User: How can a binder grip a site made mostly of loops, where a few hydrophobic side chains sit among many charged ones? The target is purine-nucleoside phosphorylase: MNVLVSACLLGLKCRYDGKDNKSDELLKVISMGYNLIPVCPEQLGGLSTPRKHAEIIKGRVMNIDYEDVTENFIKGANEVLKLSKLYKTELAVLKERSPSCGFGEIYNGKFNNVLIKGNGICADLLFNNKIKIIGESLIKKYFRL

The starting minibinder is: DYIERAFERAYRRGDPREMRQILRLARRRLSPKEYRPYRKAFVKFIMENEDVANYDEYLGDEANDADAEERREAAQ

Backbone model:
């Protein structure tokens, strides 16, 4: 079974600050026979690593210098959807709170660490295309680790 | 400094059209490093202010083109 995964959760150093979000729980998911397809929608959209931190405000994605990177996020989201269709994925494990990958909760666009209800650009696109999304906090429960 | 005082006055008035005119002047007169804080302050204002309904018009203005700032720096 093919599963989309935020690449940073697999230990790839693709976070905006050049770090990872490695989840040891996903190593167990691999051993269960799942094929994990790593994606970083922000890199697929042409953004560098490292890059300036970004948040969503008024439907736009702005970095901390108020440069508009919305089109990069949309491009990357569409590339991820292409991979989803190519590999026929029905599940995505995405990094929580991310302006690209967050599902259900994102930051409010004021760079003040306040969460609001909402979806990142990629998460929203995948959700609207009938892909099930879970965050890293649900890996253990979902896969019954 | 005329640009600084004029921009601060426009900012206090909450007038994005006046700020945009001053920003266009600042882009012509200032180095990229001097100009960048004014651009950031303006874009932050229009994005965070609920009373600015036409923010897309301001975002499309050449004065707020972040790539132009980088192109000017690279050409030094």
């Amino acid at each position: 079974m093919n599963v989309l995964v935020s690449a940073c959760l697999l230990g790839l150093k693709c976070r905006y600050d050049g770090k990872d979000n490695k989840s040891d729980e996903l190593l167990k998911v691999i051993s269960m026979g799942y094929n994990l397809i790593p994606v970083c929608p922000e890199q697929l959209g042409g953004l560098s690593t490292p890059r300036k931190h970004a948040e969503i405000i008024k439907g736009r994605v702005m970095n901390i210098d108020y440069e508009d990177v919305t089109e990069n996020f949309i491009k990357g989201a569409n590339e991820v959807l292409k991979l989803s269709k190519l590999y026929k994925t029905e599940l995505a494990v995405l990094k929580e709170r991310s302006p690209s990958c967050g599902f259900g909760e994102i930051y409010n666009g004021k760079f003040n660490n306040v969460l609001i209800k909402g979806n990142g650009i990629c998460a929203d696109l995948l959700f609207n295309n009938k892909i099930k999304i879970i965050g890293e906090s649900l890996i253990k429960k979902y896969f019954r680790l | 400094d005329y640009i600084e005082r004029a921009f601060e006055r426009a900012y206090r008035r909450g007038d994005p059209r006046e700020m945009r005119q001053i920003l266009r002047l600042a882009r012509r007169r200032l180095s990229p490093k001097e100009y960048r804080p004014y651009r950031k302050a303006f874009v932050k204002f229009i994005m965070e202010n609920e009373d600015v309904a036409n923010y897309d018009e301001y975002l499309g203005d050449e004065a707020n083109d972040a790539d132009a700032e980088e192109r000017r720096e690279a050409a030094q």

Model: It has to cover the hydrophobic groups while satisfying their polar neighbours. Here the binder's third helix lies against target Ile57, Met62 and Tyr66, with hydrogen bonds to target Lys58, Asp65 and Tyr66. All structures and binding changes here are computed predictions, not observations.

User: If we swap in Lys44Gly and Glu50Asp, does the binder hold on any differently?

Model: Yes, its predicted hold is far weaker. Binder Lys44 rests against target Tyr66, and loop residue Glu50 grazes target Lys58. The mutant cannot be placed reliably. Glycine may destabilize the third helix, though the two effects cannot be separated.

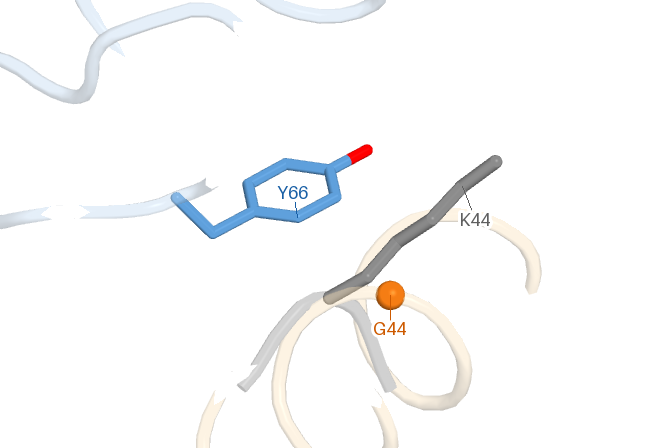
Lys44Gly beside target Tyr66, with the old side chain gray, the new orange and the target blue. Only one of the repeated predictions is pictured each time, with dashes for its possible hydrogen bonds; some don't hold up in repeat predictions, and the text doesn't count them.

User: Does binding rise after Glu48Gln?

Model: Yes, predicted binding rises, making this the baseline. On the third helix, glutamine keeps glutamate's hydrogen bond to target Tyr66, packs against that residue and adds a bond to the backbone of target Gly109. Its amide can donate hydrogen bonds, unlike a carboxylate, which probably explains the gain.

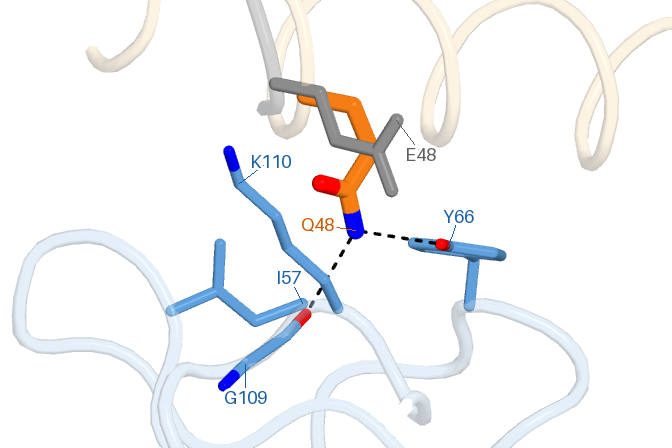
Glu48Gln with target Ile57, Tyr66, Gly109 and Lys110.

User: Does Asn64Lys bring stronger binding than the baseline?

Model: No, modelled binding roughly matches it, so the change is dropped. Neither side chain at this binder loop position makes lasting contact with the target.

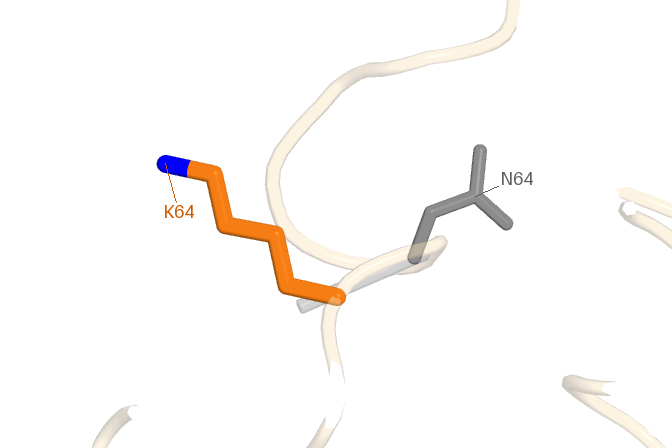
Asn64Lys, with no target residue close enough to draw.

User: With Val43Ala and Met47Phe, is the hold any different?

Model: Yes, it is predicted to be much weaker. On the third helix, Val43 touches target Met62 and Tyr66, while Met47 nestles among target Ile57, Lys58, Arg60 and Met62. No dependable arrangement emerges for the mutant. Alanine may leave a gap, and a rigid ring may fit poorly where flexible methionine sits.

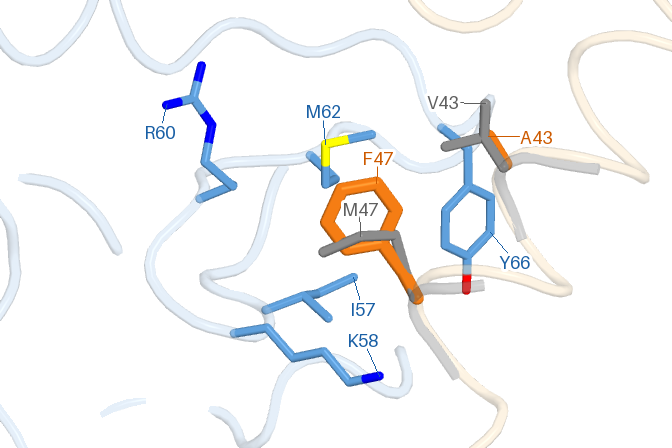
Met47Phe and Val43Ala with target Ile57, Met62 and Tyr66.

User: Tell me whether binding rises after Arg39Met and Lys44Arg.

Model: No, computed binding falls steeply. Binder Arg39, also on the third helix, hydrogen-bonds to the backbone of target Asp65 and Tyr66, and binder Lys44 leans on that tyrosine. Methionine's side chain cannot supply those bonds, a plausible cause, but the mutant's placement is too uncertain to tell.

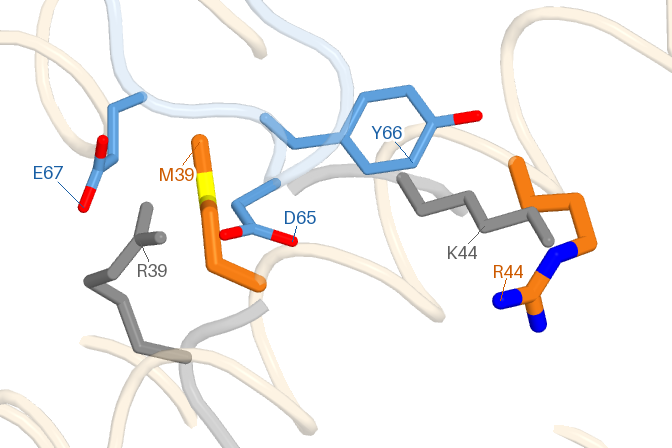
Arg39Met and Lys44Arg near target Asp65, Tyr66 and Glu67.

User: Do Arg39Asp and Lys40Arg strengthen binding?

Model: No, predicted binding weakens greatly. Binder position 39 loses its bonds to the target backbone. Arg40 still touches target Asp65, but lacks lysine's salt bridge to it and approaches the positive target Lys52. Lost bonds and repulsion may both contribute.

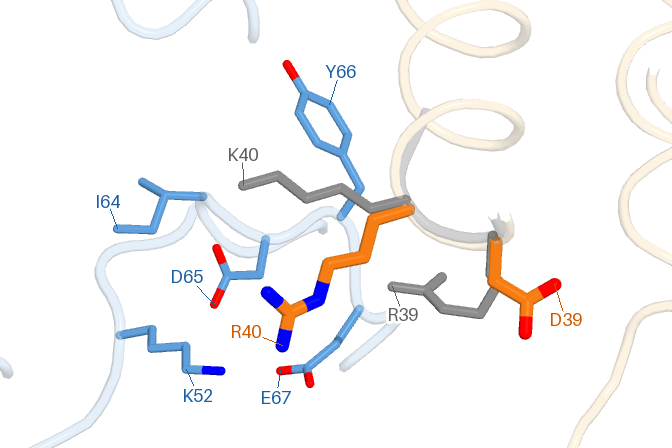
Lys40Arg and Arg39Asp with target Lys52, Asp65 and Tyr66.

User: If we swap in Gln48Glu and Glu70Asp, does the grip change?

Model: Yes, the modelled grip loosens. Binder position 48 keeps its hydrogen bond to target Tyr66 but gives up the packing and the bond to target Gly109. Position 70, on the fourth helix, has no stable contact either way, so undoing the earlier gain is the likely cause.

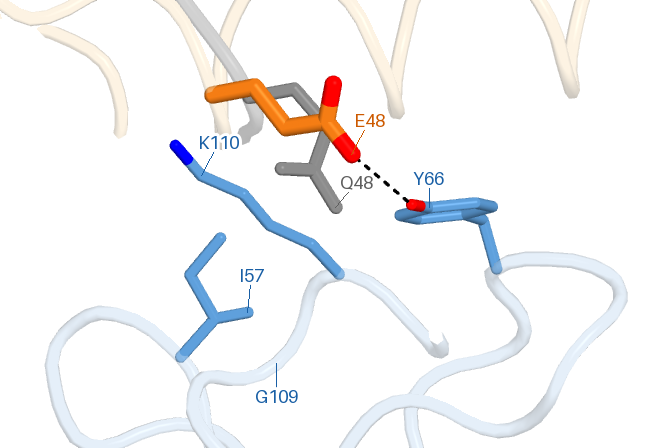
Gln48Glu with target Ile57, Tyr66, Gly109 and Lys110.

User: Does binding go up after Lys44Ala?

Model: No, it stays about flat in the prediction, and the baseline stands. Alanine still lies against target Tyr66, suggesting that lysine's length and charge are dispensable here. Unlike glycine, alanine also suits a helix.

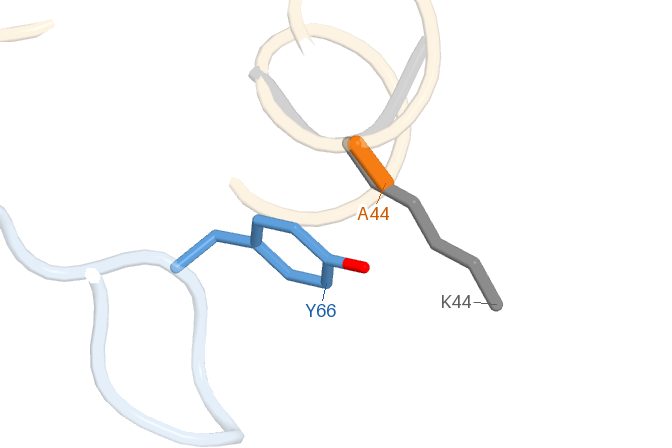
Lys44Ala beside target Tyr66.

User: Do Tyr55Pro and Asn64Lys bring stronger binding?

Model: Yes, stronger binding is predicted, and both loop changes join the baseline. Proline loses tyrosine's hydrogen bond to the backbone of target Lys58 but still touches that residue, while Lys64 only brushes target Glu67. Binder Ala63 gains a backbone bond with target Asp68 and binder Met47 reaches target Tyr66, although binder Leu59 leaves target Arg60 and Met62. Since Asn64Lys alone does little, proline may be reshaping the loop, perhaps with lysine's help.

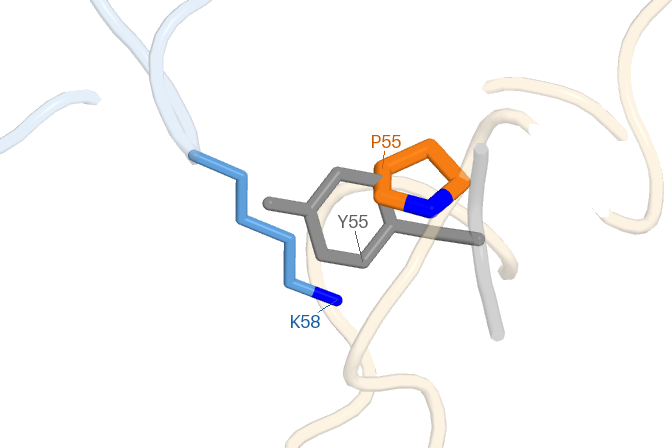
Tyr55Pro beside target Lys58.

User: Does a mutant with Val43Ala and Glu57Lys hold on differently?

Model: Yes, it is expected to hold far less well. Alanine, like valine, touches target Tyr66, and binder loop position 57 stays uninvolved. Binder Ala63 and Ala66 lose backbone bonds to target Asp68 and Glu67, but the contacts at the changed positions do not explain why.

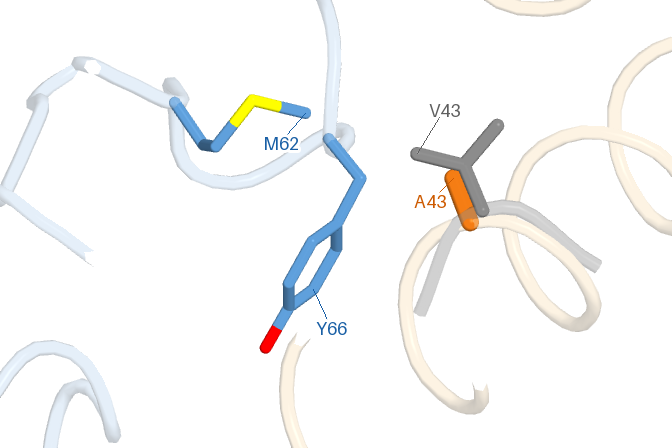
Val43Ala with target Met62 and Tyr66.

User: Determine whether binding rises after Tyr2Asp and Asn49Asp.

Model: No, predicted binding drops sharply. Binder loop residue 49 goes from a backbone hydrogen bond with target Lys58 to a glancing touch, and the binder shifts, losing bonds to target Glu67 and Asp68. Position 2, on the first helix, has no lasting target contact, so any effect there is presumably indirect.

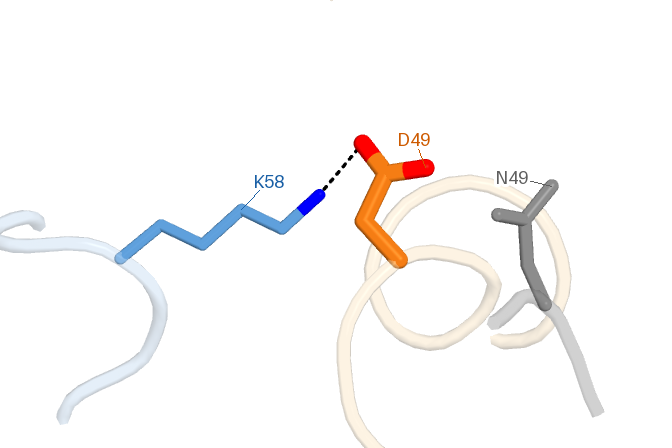
Asn49Asp near target Lys58, with the old binder laid onto the new pose.

User: Does pairing Val43Ala with Asn49Asp strengthen binding?

Model: No, modelled binding is much weaker. In the baseline these residues engage target Tyr66 and Lys58 respectively, while the mutant finds no convincing placement. Both changes appear in other poor mutants, but neither appears alone.

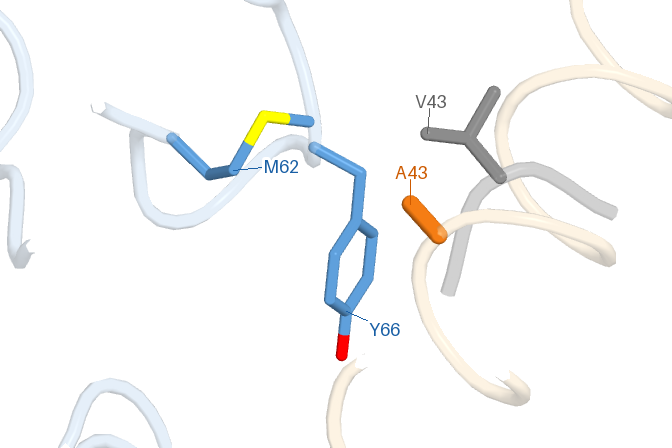
Val43Ala beside target Met62 and Tyr66.

User: If we swap in Pro32Phe and Glu57Lys, does the hold change?

Model: Yes, the predicted hold weakens. Neither binder position 32, on the third helix, nor 57 engages the target before or after. Yet binder Met47 leaves target Tyr66 and binder Ala63 loses its bond to target Asp68, suggesting an indirect effect on the binder's shape.

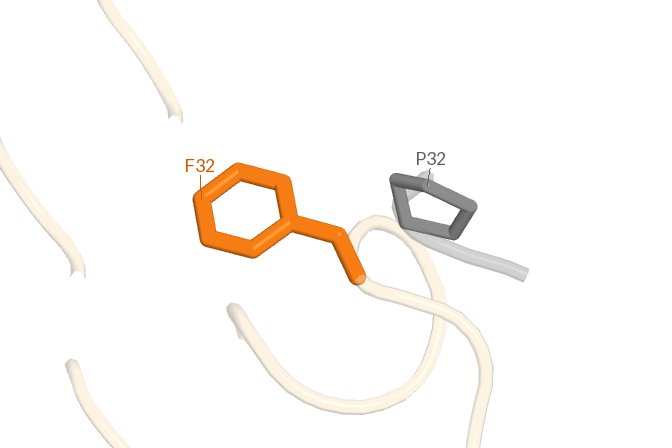
Pro32Phe, with no target residue near enough to show.

User: Does binding rise with Lys44Ile and Met47Ile?

Model: No, computed binding falls a long way. In the baseline, both residues touch target Tyr66, and Met47 also covers target Ile57 and Met62. The mutant has no trustworthy bound structure. Isoleucine branches near the backbone, which may crowd the helix or limit its reach.

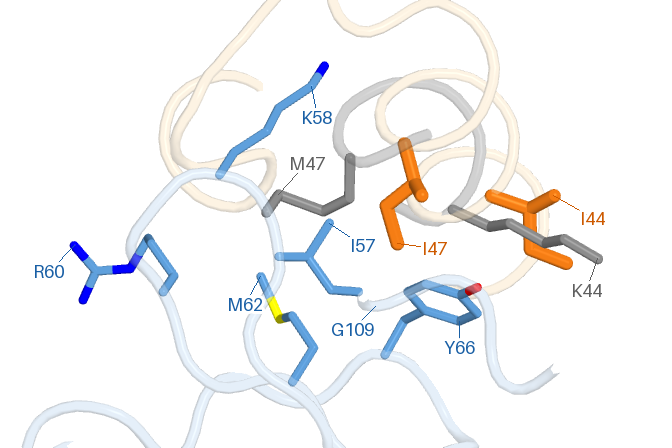
Met47Ile and Lys44Ile laid onto the earlier design's pose, with target Ile57, Met62 and Tyr66.

User: Do Met47Val and Ala63His give stronger binding?

Model: No, binding is predicted to weaken greatly. Binder Met47 spans the hydrophobic patch and binder Ala63 bonds to target Asp68, but the mutant's contacts cannot be assigned reliably. Valine may be too short, though histidine could also disturb the loop.

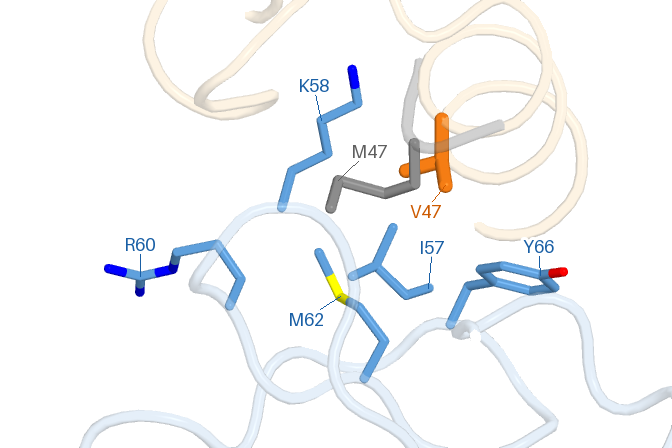
Met47Val among target Ile57, Lys58, Arg60, Met62 and Tyr66.

User: With Ala66Gly, does the binder hold on any differently?

Model: Not really; the predicted hold is about the same, and alanine stays. This fourth-helix position trades its backbone hydrogen bond to target Glu67 for a faint contact, so that bond seems to matter little.

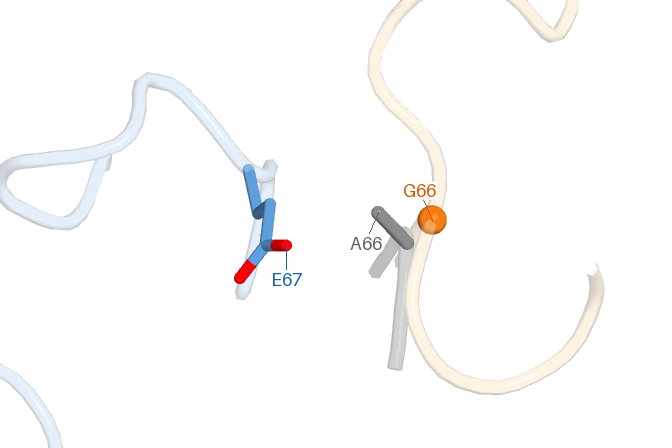
Ala66Gly beside target Glu67.

User: Does binding increase after Asp1Met?

Model: No, modelled binding stays roughly level, and the baseline is kept. The binder's first residue has no persistent contact in either form. Binder Asp67 loses its salt bridge to target Lys52 but also moves away from the like-charged target Glu67, effects that may cancel.

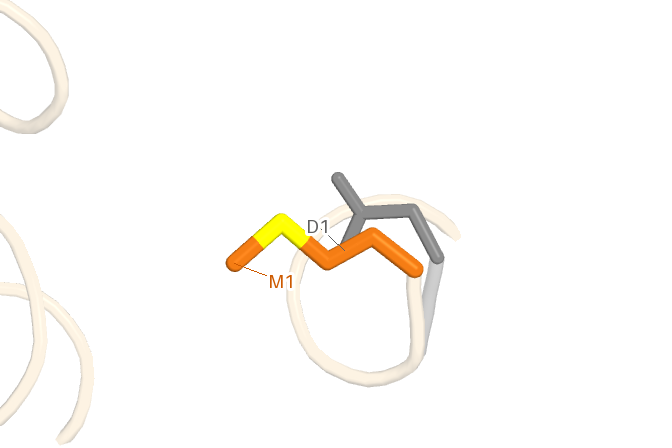
Asp1Met, with no target residue within drawing range.

User: Do Arg17Ala and Val52Thr bring stronger binding?

Model: No, predicted binding is far weaker. Binder loop residue 52 loses its backbone bond to target Lys58, while position 17, on the second helix, remains out of contact. The binder shifts, and despite some new contacts, its Arg39, Ile46 and Gln48 lose bonds to target Asp65, Lys58 and Tyr66. Either change could be responsible.

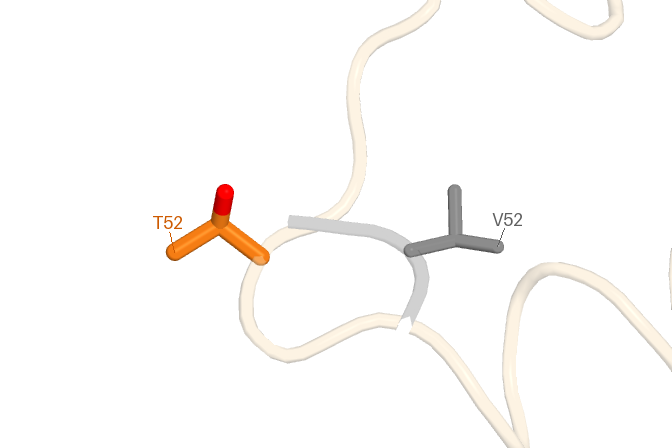
Val52Thr, with the old binder laid onto the new pose and no target residue close enough to draw.

User: Which design is best overall?

Model: The one carrying Glu48Gln, Tyr55Pro and Asn64Lys. It is predicted to bind far better than the start, with moderate confidence in its interface: DYIERAFERAYRRGDPREMRQILRLARRRLSPKEYRPYRKAFVKFIMQNEDVANPDEYLGDEAKDADAEERREAAQ

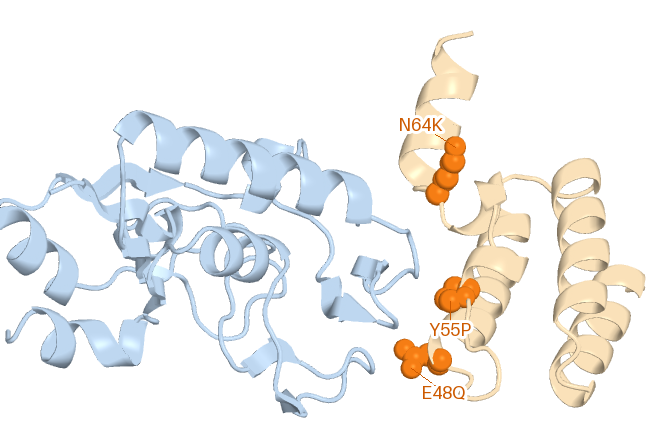
The final complex, with the target pale blue, the binder pale orange and side chains that differ from the start as orange spheres.

User: What does this target want from a binder?

Model: The predictions favor a helix covering target Ile57, Met62 and Tyr66, edged with hydrogen bonds. The clearest preference is for a neutral amide over an acid at binder position 48, reaching target Tyr66 and Gly109. Paired changes suggest, less firmly, keeping the binder's flexible Met47 and compact Val43 for packing, Arg39 for bonds to the target backbone, and Lys40 for its salt bridge to target Asp65. Binder position 44 accepts lysine or alanine.

Beyond that helix, they favor binder Pro55 alongside Lys64, and loops that preserve backbone bonds to target Lys58 and Asp68. They caution against aromatic or branched replacements for binder Met47, shrinking Val43, and acids at binder positions 39 and 49, though each of those warnings rests on mutants with two changes.